# Substitutions in an antibody Fv against a DapH/DapD/GlmU-related protein

The target is a DapH/DapD/GlmU-related protein from an uncultured Eubacterium species.

Target sequence: MLPHGIKGVHISKNAVIGKGCTIFHHCTIGSNTFGDSKHTGSPIIGDNVFIGAGAIIIGGIRIGDNVRIGAGCIVSDDIPDNATVVMPKPVVIEHSSYRCNKYKLIK

Starting Fv, with heavy (HC) and light (LC) chains each numbered sequentially: VH: QVQLQQSGAELVRPGTSVKISCKASGYDFTRYYMGWVKQRPGHGLEWIGDIRIVDGYTNYNEKFKGKATLTADTSSSTAYMQLSSLTSEDSAVYFCATYRTTIKYWGQGTTLTVSS VL: DIQMTQSSSSFSVSLGDRTTITCKASEDVSKFLAWFQQKPGNAPRLLISGANFLQTGVPSRFSGSGSGKDYTLSITSLQTEDVATYYCQQSKSSVFTFGGGTKLEIK

Modelled complex:
Amino acid sequence: MLPHGIKGVHISKNAVIGKGCTIFHHCTIGSNTFGDSKHTGSPIIGDNVFIGAGAIIIGGIRIGDNVRIGAGCIVSDDIPDNATVVMPKPVVIEHSSYRCNKYKLIK
Amino acid sequence: QVQLQQSGAELVRPGTSVKISCKASGYDFTRYYMGWVKQRPGHGLEWIGDIRIVDGYTNYNEKFKGKATLTADTSSSTAYMQLSSLTSEDSAVYFCATYRTTIKYWGQGTTLTVSS
Amino acid sequence: DIQMTQSSSSFSVSLGDRTTITCKASEDVSKFLAWFQQKPGNAPRLLISGANFLQTGVPSRFSGSGSGKDYTLSITSLQTEDVATYYCQQSKSSVFTFGGGTKLEIK
């Protein structure tokens, strides 16, 4: 399933994607071709996997069934069945005074 | 209706080789791994290795490296395991199993008896 | 290799009772843990993957739990068809290993 079409989605030739998967825009499902790598090859992705926008799944890794991969996640190791992969929470730096956000062109 | 049909029982002499087949049907053979498992009475289950069918990449349990050779023929949807230099320790039931991530579908097993 | 230990080789259990089977890994297997049922003369059958993900067609009286090194298979309301040997199996490492098995018998 490609809810936003194939735009910005790259899937390597030897990647395997199971049934019922949902892949959002701007995802990369790519191979690792270095012969000395622990995860040489292309990803094998199980059934019913949700792949959020901008996620990157790289190498000869195994993604389990019923997995959710959050938007923007970079996945380069195996994921067990029935797991959710998320990014770390962002750091929020609060300020008590005005900070100027006007763009300054750098020459 | 995933089905894995293994070749029949084998009775062989020590020092010989044997090739066990596992014919797959009911799914896209190239989208799965094919693994092999040994079972002896009193010794439980031992994973021998697997082959990634899409590109032929093999991964072996070090214990079986040199003993087992895993191959596949995509045109016939059949995986093979060859066992060499057979001894009585190789007498067991051998299963093929297909999976993407977790061992899921199994063949019926092939009984190998190595007898002098 | 990651050693998988099932501390009990057999249990005798009454019909309708609840039972638990435990499995301990020598290292953290991070829920890369499966449970199989095997009856004499048959191949193993996958019951649970990802430590707690119940497979399609497996009765809801089966459940799995655990994390890290310690995992449990639970069977509520034991039925006659549940008489079998149960194996845990890890897929965390590149070399899969099984527990020694636990045989359930009817009192």

All structures and binding changes described here are computational predictions, not experimental observations.

## HC threonine 101 to valine

HC Thr101, in CDR-H3, rests against target Arg62 and Gly64. Replacing it with valine seems to leave predicted affinity intact. The similarly shaped valine keeps both contacts, suggesting that the hydroxyl adds little. The starting design remains the reference.

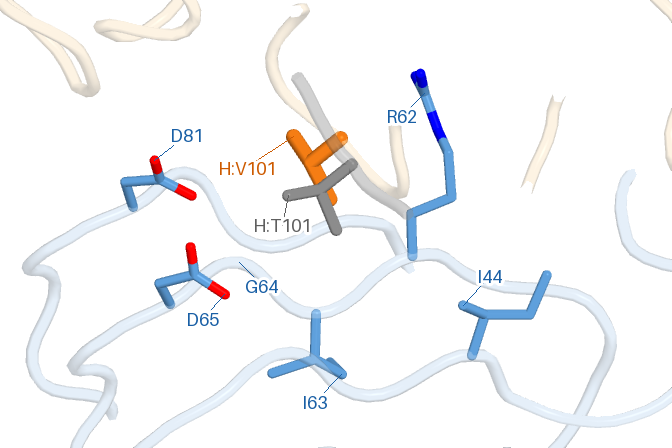
HC threonine 101 to valine near target Arg62 and Gly64, with the old side chain gray, the new one orange and target residues blue. Throughout, dashed lines are the polar contacts of just the one model drawn; a bond that most other predictions lack is treated as absent in the text.

## HC threonine 101 to valine, LC serine 30 to glycine, LC lysine 31 to tyrosine

The same valine now accompanies two substitutions in CDR-L1, where LC Ser30 and Lys31 only graze target Pro80. After all three, the binder is predicted to hold the target more tightly than the reference does.

HC Val101 touches target Arg62, LC Gly30 has no lasting contact, and LC Tyr31 merely brushes Pro80. HC Val54 gains target Val16 and HC Tyr57 gains Thr40, while LC hydrogen bonds to target Asp81 and Asn82 disappear. The Fv may settle differently, but no single substitution can take the credit. This variant becomes the reference.

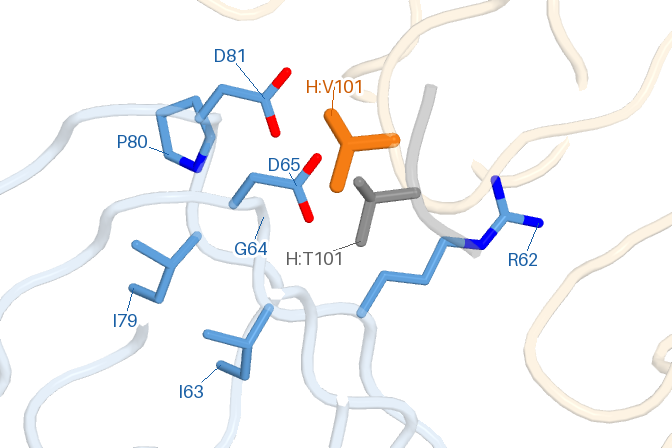
HC threonine 101 to valine, with target Arg62, Gly64 and Pro80.

## LC phenylalanine 32 to methionine

LC Phe32, in CDR-L1, lies across target Asp78, Ile79 and Pro80. Here methionine lowers predicted binding. It reaches the same three residues, but a flexible chain probably fits this loop less well than a flat, rigid ring. HC Thr102 also loses its hydrogen bond to target Asp81.

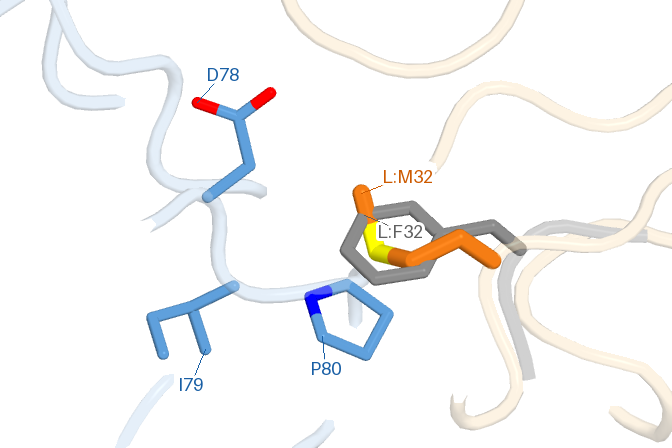
LC phenylalanine 32 to methionine beside target Asp78, Ile79 and Pro80.

## HC arginine 52 to tyrosine

HC Arg52, in CDR-H2, hydrogen-bonds to the backbone of target Thr40 and leans on Ile44. Tyrosine seems to diminish modelled affinity. It keeps the Ile44 contact but loses the bond, and neighboring HC Val54 and Tyr57 come away from target Val16 and Thr40. Arginine's long reach to the backbone may help seat this whole loop.

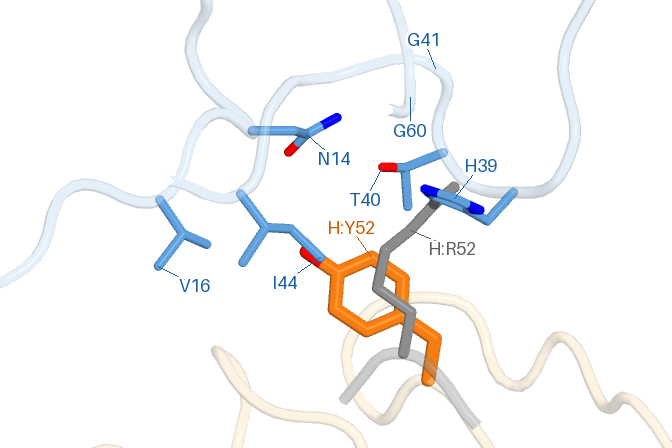
HC arginine 52 to tyrosine near target Thr40 and Ile44.

## HC tyrosine 57 to histidine, LC tyrosine 31 to phenylalanine, LC phenylalanine 96 to leucine

HC Tyr57 covers target Thr40, LC Tyr31 skims Pro80, and LC Phe96, in CDR-L3, meets Arg62. After these substitutions, the modelled binder holds on more loosely than the reference does.

LC Phe31 settles onto target Pro80, but HC His57 loses Thr40 and LC Leu96 scarcely reaches Arg62. The salt bridge from HC Arg100 to target Asp65 also goes. The two smaller side chains plausibly give up more than the phenylalanine gains.

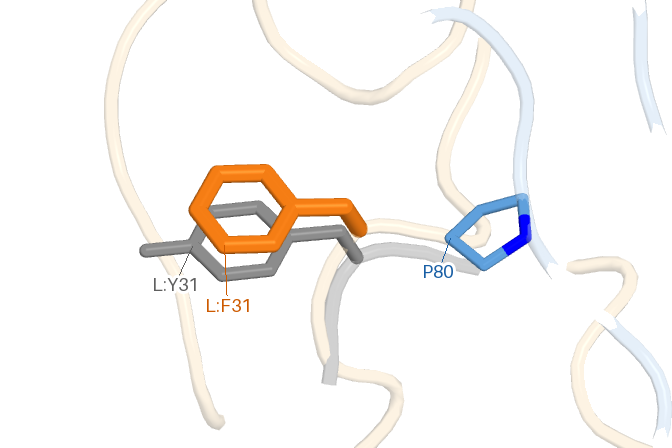
LC tyrosine 31 to phenylalanine beside target Pro80.

## HC valine 101 to glutamine

HC Val101 sits against target Arg62. Here glutamine keeps computed binding steady. It retains Arg62 and adds target Gly64, so the site appears to accept a longer, polar side chain without rewarding it. Valine stays.

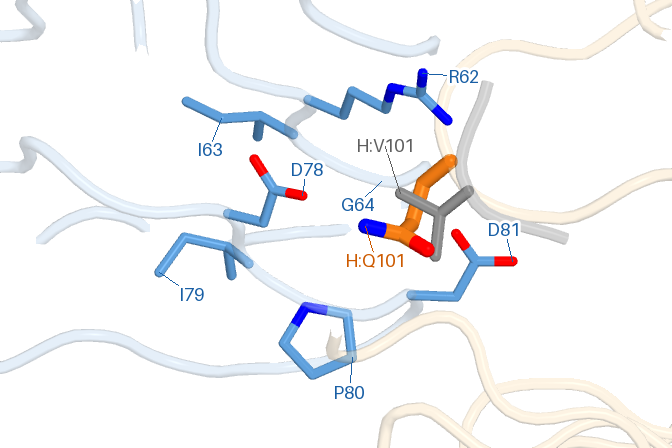
HC valine 101 to glutamine near target Arg62 and Gly64.

## LC tyrosine 31 to asparagine

LC Tyr31 makes only glancing contact with target Pro80. Asparagine seems to preserve predicted affinity. It fits against the proline with no changes elsewhere, which argues that an aromatic ring is not essential here. The reference keeps tyrosine.

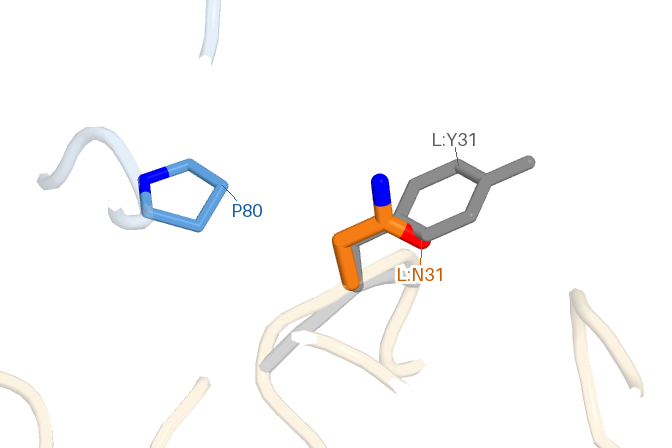
LC tyrosine 31 to asparagine beside target Pro80.

## HC valine 101 to threonine, HC threonine 102 to serine, LC phenylalanine 53 to lysine

HC Val101 contacts target Arg62, HC Thr102 hydrogen-bonds to Asp81, and LC Phe53, in CDR-L2, brushes Asn82. With all three replaced, the predicted grip is looser than the reference's.

HC Thr101 takes over the bond to target Asp81, while HC Ser102 and LC Lys53 make only marginal contact. Target Arg62 loses its hydrogen bond with HC Tyr33 and its salt bridge with HC Asp50, and HC Arg100 loses target Asp65. This thinner polar network may explain the result, though the substitution responsible is unclear.

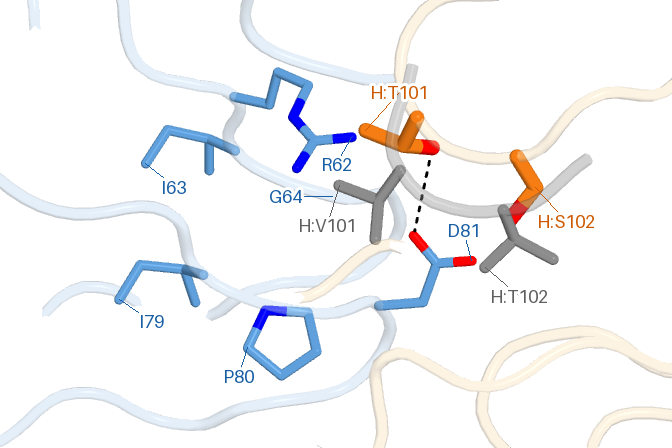
HC valine 101 to threonine and threonine 102 to serine near target Arg62, Gly64 and Asp81.

## HC arginine 31 to asparagine

HC Arg31, in CDR-H1, lies against target Val16. Here asparagine raises predicted binding. It keeps that contact, and HC Val54 picks up target Asn14. A compact, neutral side chain may suit this hydrophobic neighbor better than a long, charged one with no salt bridge to the target. Asparagine is carried forward.

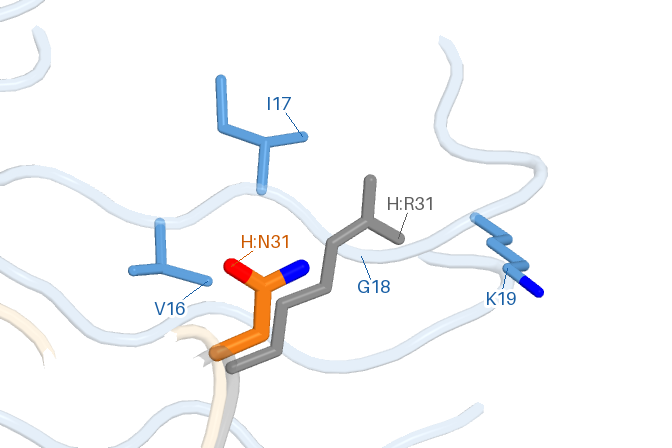
HC arginine 31 to asparagine near target Val16 and Lys19.

## HC aspartate 50 to valine, HC valine 54 to alanine, LC phenylalanine 32 to glycine

HC Asp50 has no persistent contact in this reference, though it pairs with target Arg62 in the starting design. HC Val54 touches target Asn14 and Val16, and LC Phe32 covers Asp78 through Pro80. Together the substitutions seem to diminish predicted affinity sharply.

The Fv cannot be placed reliably, so there are no new contacts to read. Trimming two packing side chains and removing a potential partner for target Arg62 could each contribute.

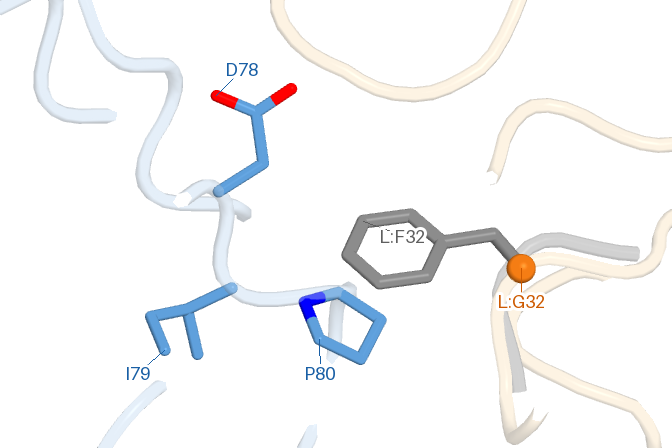
LC phenylalanine 32 to glycine, with target Asp78, Ile79 and Pro80.

## HC threonine 102 to asparagine, LC phenylalanine 32 to tyrosine, LC serine 49 to arginine

All three positions face one target loop: HC Thr102 bonds to Asp81, LC Phe32 spans Asp78 through Pro80, and framework LC Ser49 grazes Asp81 and Asn82. After the substitutions, the binder is expected to hold on far more loosely than the reference does.

Yet HC Asn102 keeps the bond, LC Tyr32 adds hydrogen bonds to the target backbone at Asp78 and Ile79, and LC Arg49 forms a salt bridge with Asp81. These contacts do not explain the loss, although burying polar groups can cost more than their new bonds repay.

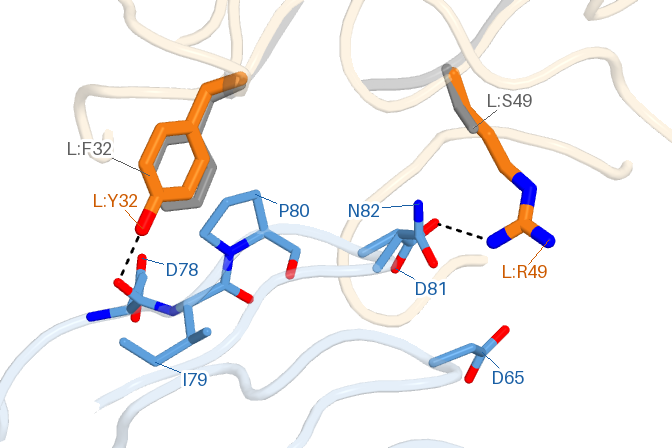
LC phenylalanine 32 to tyrosine and serine 49 to arginine along target Asp78 through Asn82.

## HC tyrosine 57 to arginine

HC Tyr57, in CDR-H2, rests on target Thr40. Here arginine lowers modelled binding. It bonds to the Thr40 backbone, while HC Arg52 shifts from there to the backbone of target Ser42 and HC Val54 loses Asn14. The two arginines may compete for one site, with the ring's packing lost as well.

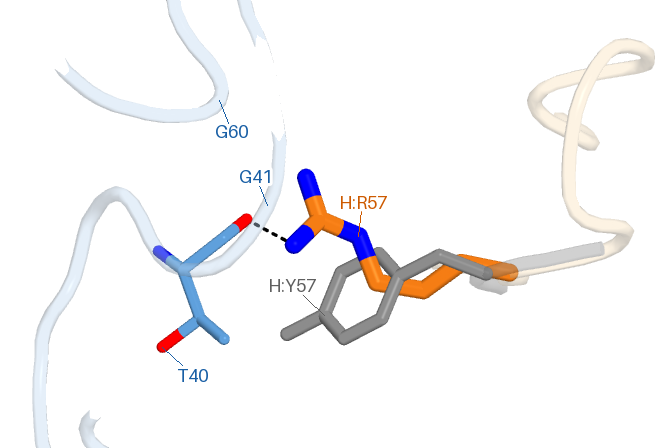
HC tyrosine 57 to arginine near target Thr40 and Gly41.

## HC tyrosine 33 to tryptophan

HC Tyr33, in CDR-H1, contacts both target Ile44 and Arg62. Tryptophan seems to leave computed affinity intact. It keeps Arg62 but gives up Ile44, while HC Val101 gains target Ile63, perhaps an even trade. Tyrosine stays.

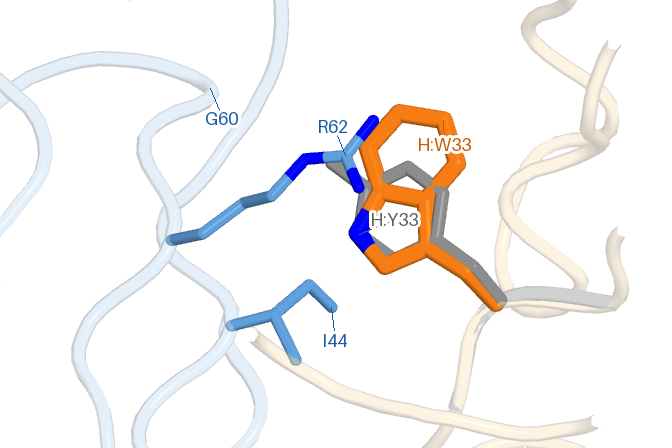
HC tyrosine 33 to tryptophan near target Ile44 and Arg62.

## HC tyrosine 33 to phenylalanine, HC aspartate 55 to asparagine, HC arginine 100 to histidine

HC Tyr33 spans target Ile44 and Arg62, and HC Asp55 skims Asn14 and Gly41. HC Arg100 lies along target Ile44 and Gly46 and forms salt bridges with Asp47 and Asp65. After the substitutions, the predicted hold is weaker than the reference's.

HC Phe33 keeps only target Ile44, HC Asn55 has no stable contact, and HC His100 retains the packing but neither salt bridge. A shorter, mostly neutral histidine is a likely liability beside two aspartates, though this variant does not isolate it.

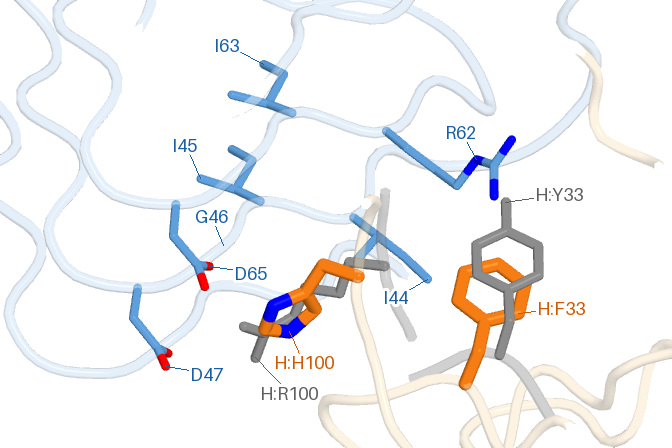
HC arginine 100 to histidine and tyrosine 33 to phenylalanine near target Ile44, Asp47, Arg62 and Asp65.

## HC tyrosine 33 to serine

This variant changes only HC Tyr33, the ring against target Ile44 and Arg62. Here serine lowers predicted binding. It holds neither residue, HC Arg52 and Tyr57 lose target Thr40, and HC Arg100 loses Asp65. The ring probably both fills space and supports its neighbors.

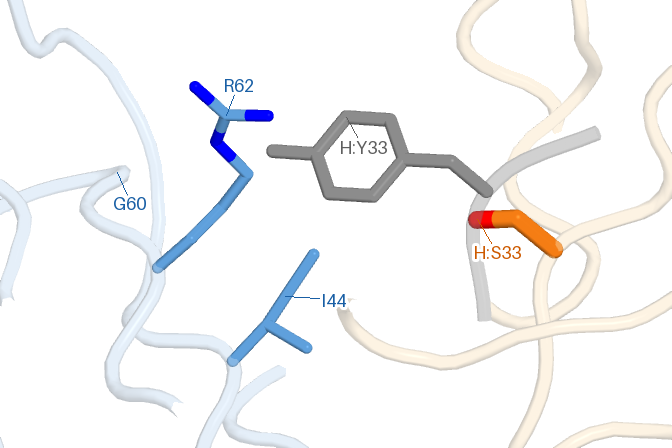
HC tyrosine 33 to serine near target Ile44 and Arg62.

## HC tyrosine 33 to asparagine, HC tyrosine 57 to valine, LC phenylalanine 96 to proline

HC Tyr33 meets target Ile44 and Arg62, HC Tyr57 meets Thr40, and LC Phe96 also meets Arg62. Replacing all three seems to diminish modelled affinity. HC Asn33 just brushes target Ile44, HC Val57 and LC Pro96 make no lasting contact, and HC Arg52 loses its backbone bond. Lost aromatic packing is the likely shared cause.

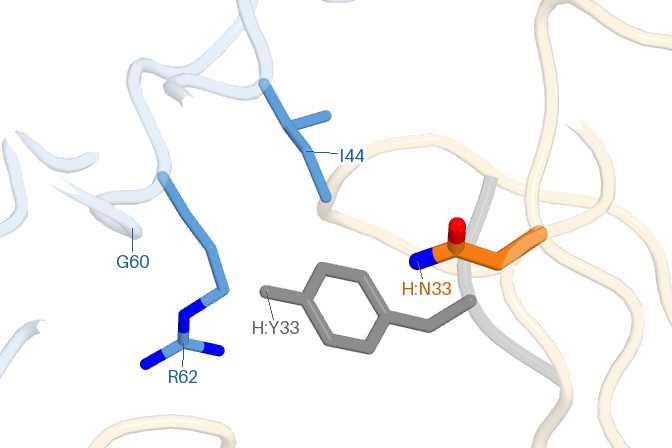
HC tyrosine 33 to asparagine near target Ile44 and Arg62.

## HC tyrosine 57 to phenylalanine

HC Tyr57 lies on target Thr40. With phenylalanine there, the binder is predicted to hold on about as tightly as the reference does. The contact survives, suggesting that the ring matters and the hydroxyl is dispensable. The reference is unchanged.

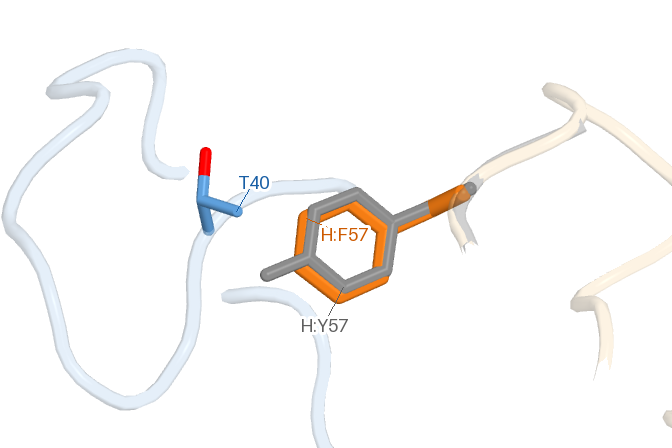
HC tyrosine 57 to phenylalanine beside target Thr40.

## HC tyrosine 99 to leucine

HC Tyr99, in CDR-H3, has no sustained contact with the target. Here leucine raises predicted binding.

Leucine itself only grazes target Arg62, and LC Phe96 loses that residue. However, HC Arg100 gains packing against target Ile45 and a backbone hydrogen bond with Arg62, and HC Lys104 gains a salt bridge to Asp47. The smaller side chain may let CDR-H3 seat more closely. Leucine is kept.

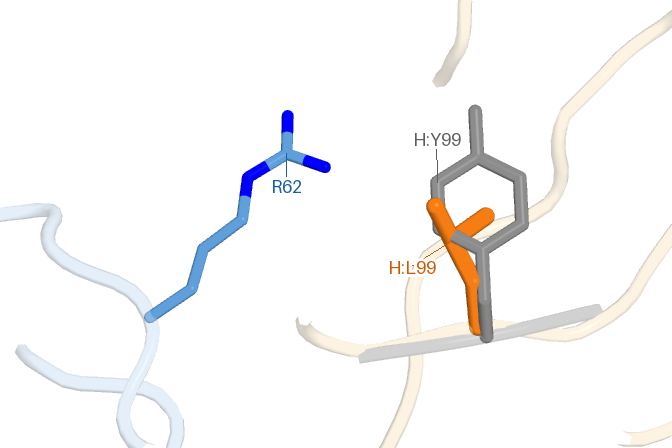
HC tyrosine 99 to leucine near target Arg62.

## The final design and what the target wants

That last variant is the best overall, with a confidently modelled interface and far better predicted binding than the start. Its HC carries arginine 31 to asparagine, tyrosine 99 to leucine and threonine 101 to valine. Its LC carries serine 30 to glycine and lysine 31 to tyrosine.

Final sequence: VH: QVQLQQSGAELVRPGTSVKISCKASGYDFTNYYMGWVKQRPGHGLEWIGDIRIVDGYTNYNEKFKGKATLTADTSSSTAYMQLSSLTSEDSAVYFCATLRVTIKYWGQGTTLTVSS VL: DIQMTQSSSSFSVSLGDRTTITCKASEDVGYFLAWFQQKPGNAPRLLISGANFLQTGVPSRFSGSGSGKDYTLSITSLQTEDVATYYCQQSKSSVFTFGGGTKLEIK

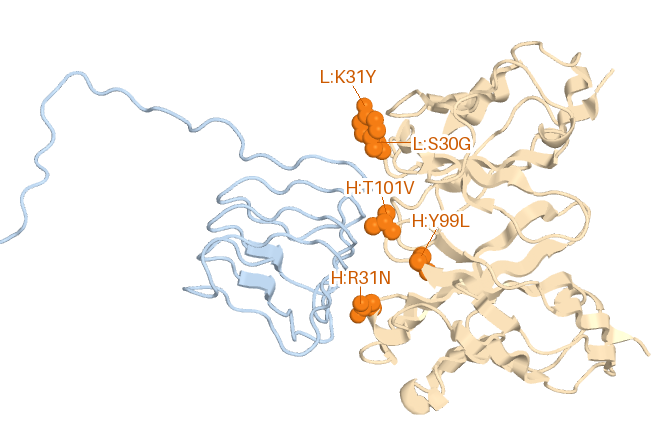
The final complex, with the target pale blue, the binder pale orange and side chains that differ from the start as orange spheres.

The predictions favor aromatic rings against this target's loops: HC 33 at Ile44 and Arg62, HC 57 at Thr40, and LC Phe32 across Asp78 through Pro80. The favored design also matches charges, with HC Arg100 and Lys104 facing target Asp47 and Asp65, and HC Asp50 facing Arg62. Hydrogen bonds run from HC Arg52 to the target's Thr40 backbone, and from HC Thr102 and LC Ser49 to Asp81.

Around these contacts, the predictions prefer compact, neutral asparagine to arginine at HC 31, and leucine to tyrosine at HC 99, while HC 101 and LC 31 tolerate varied side chains. They disfavor trading the key rings for small or flexible residues, replacing HC Arg52 with tyrosine, and combinations that break the salt bridges. Extra polar contacts along target Asp78 through Asp81 are no guarantee of better predicted binding.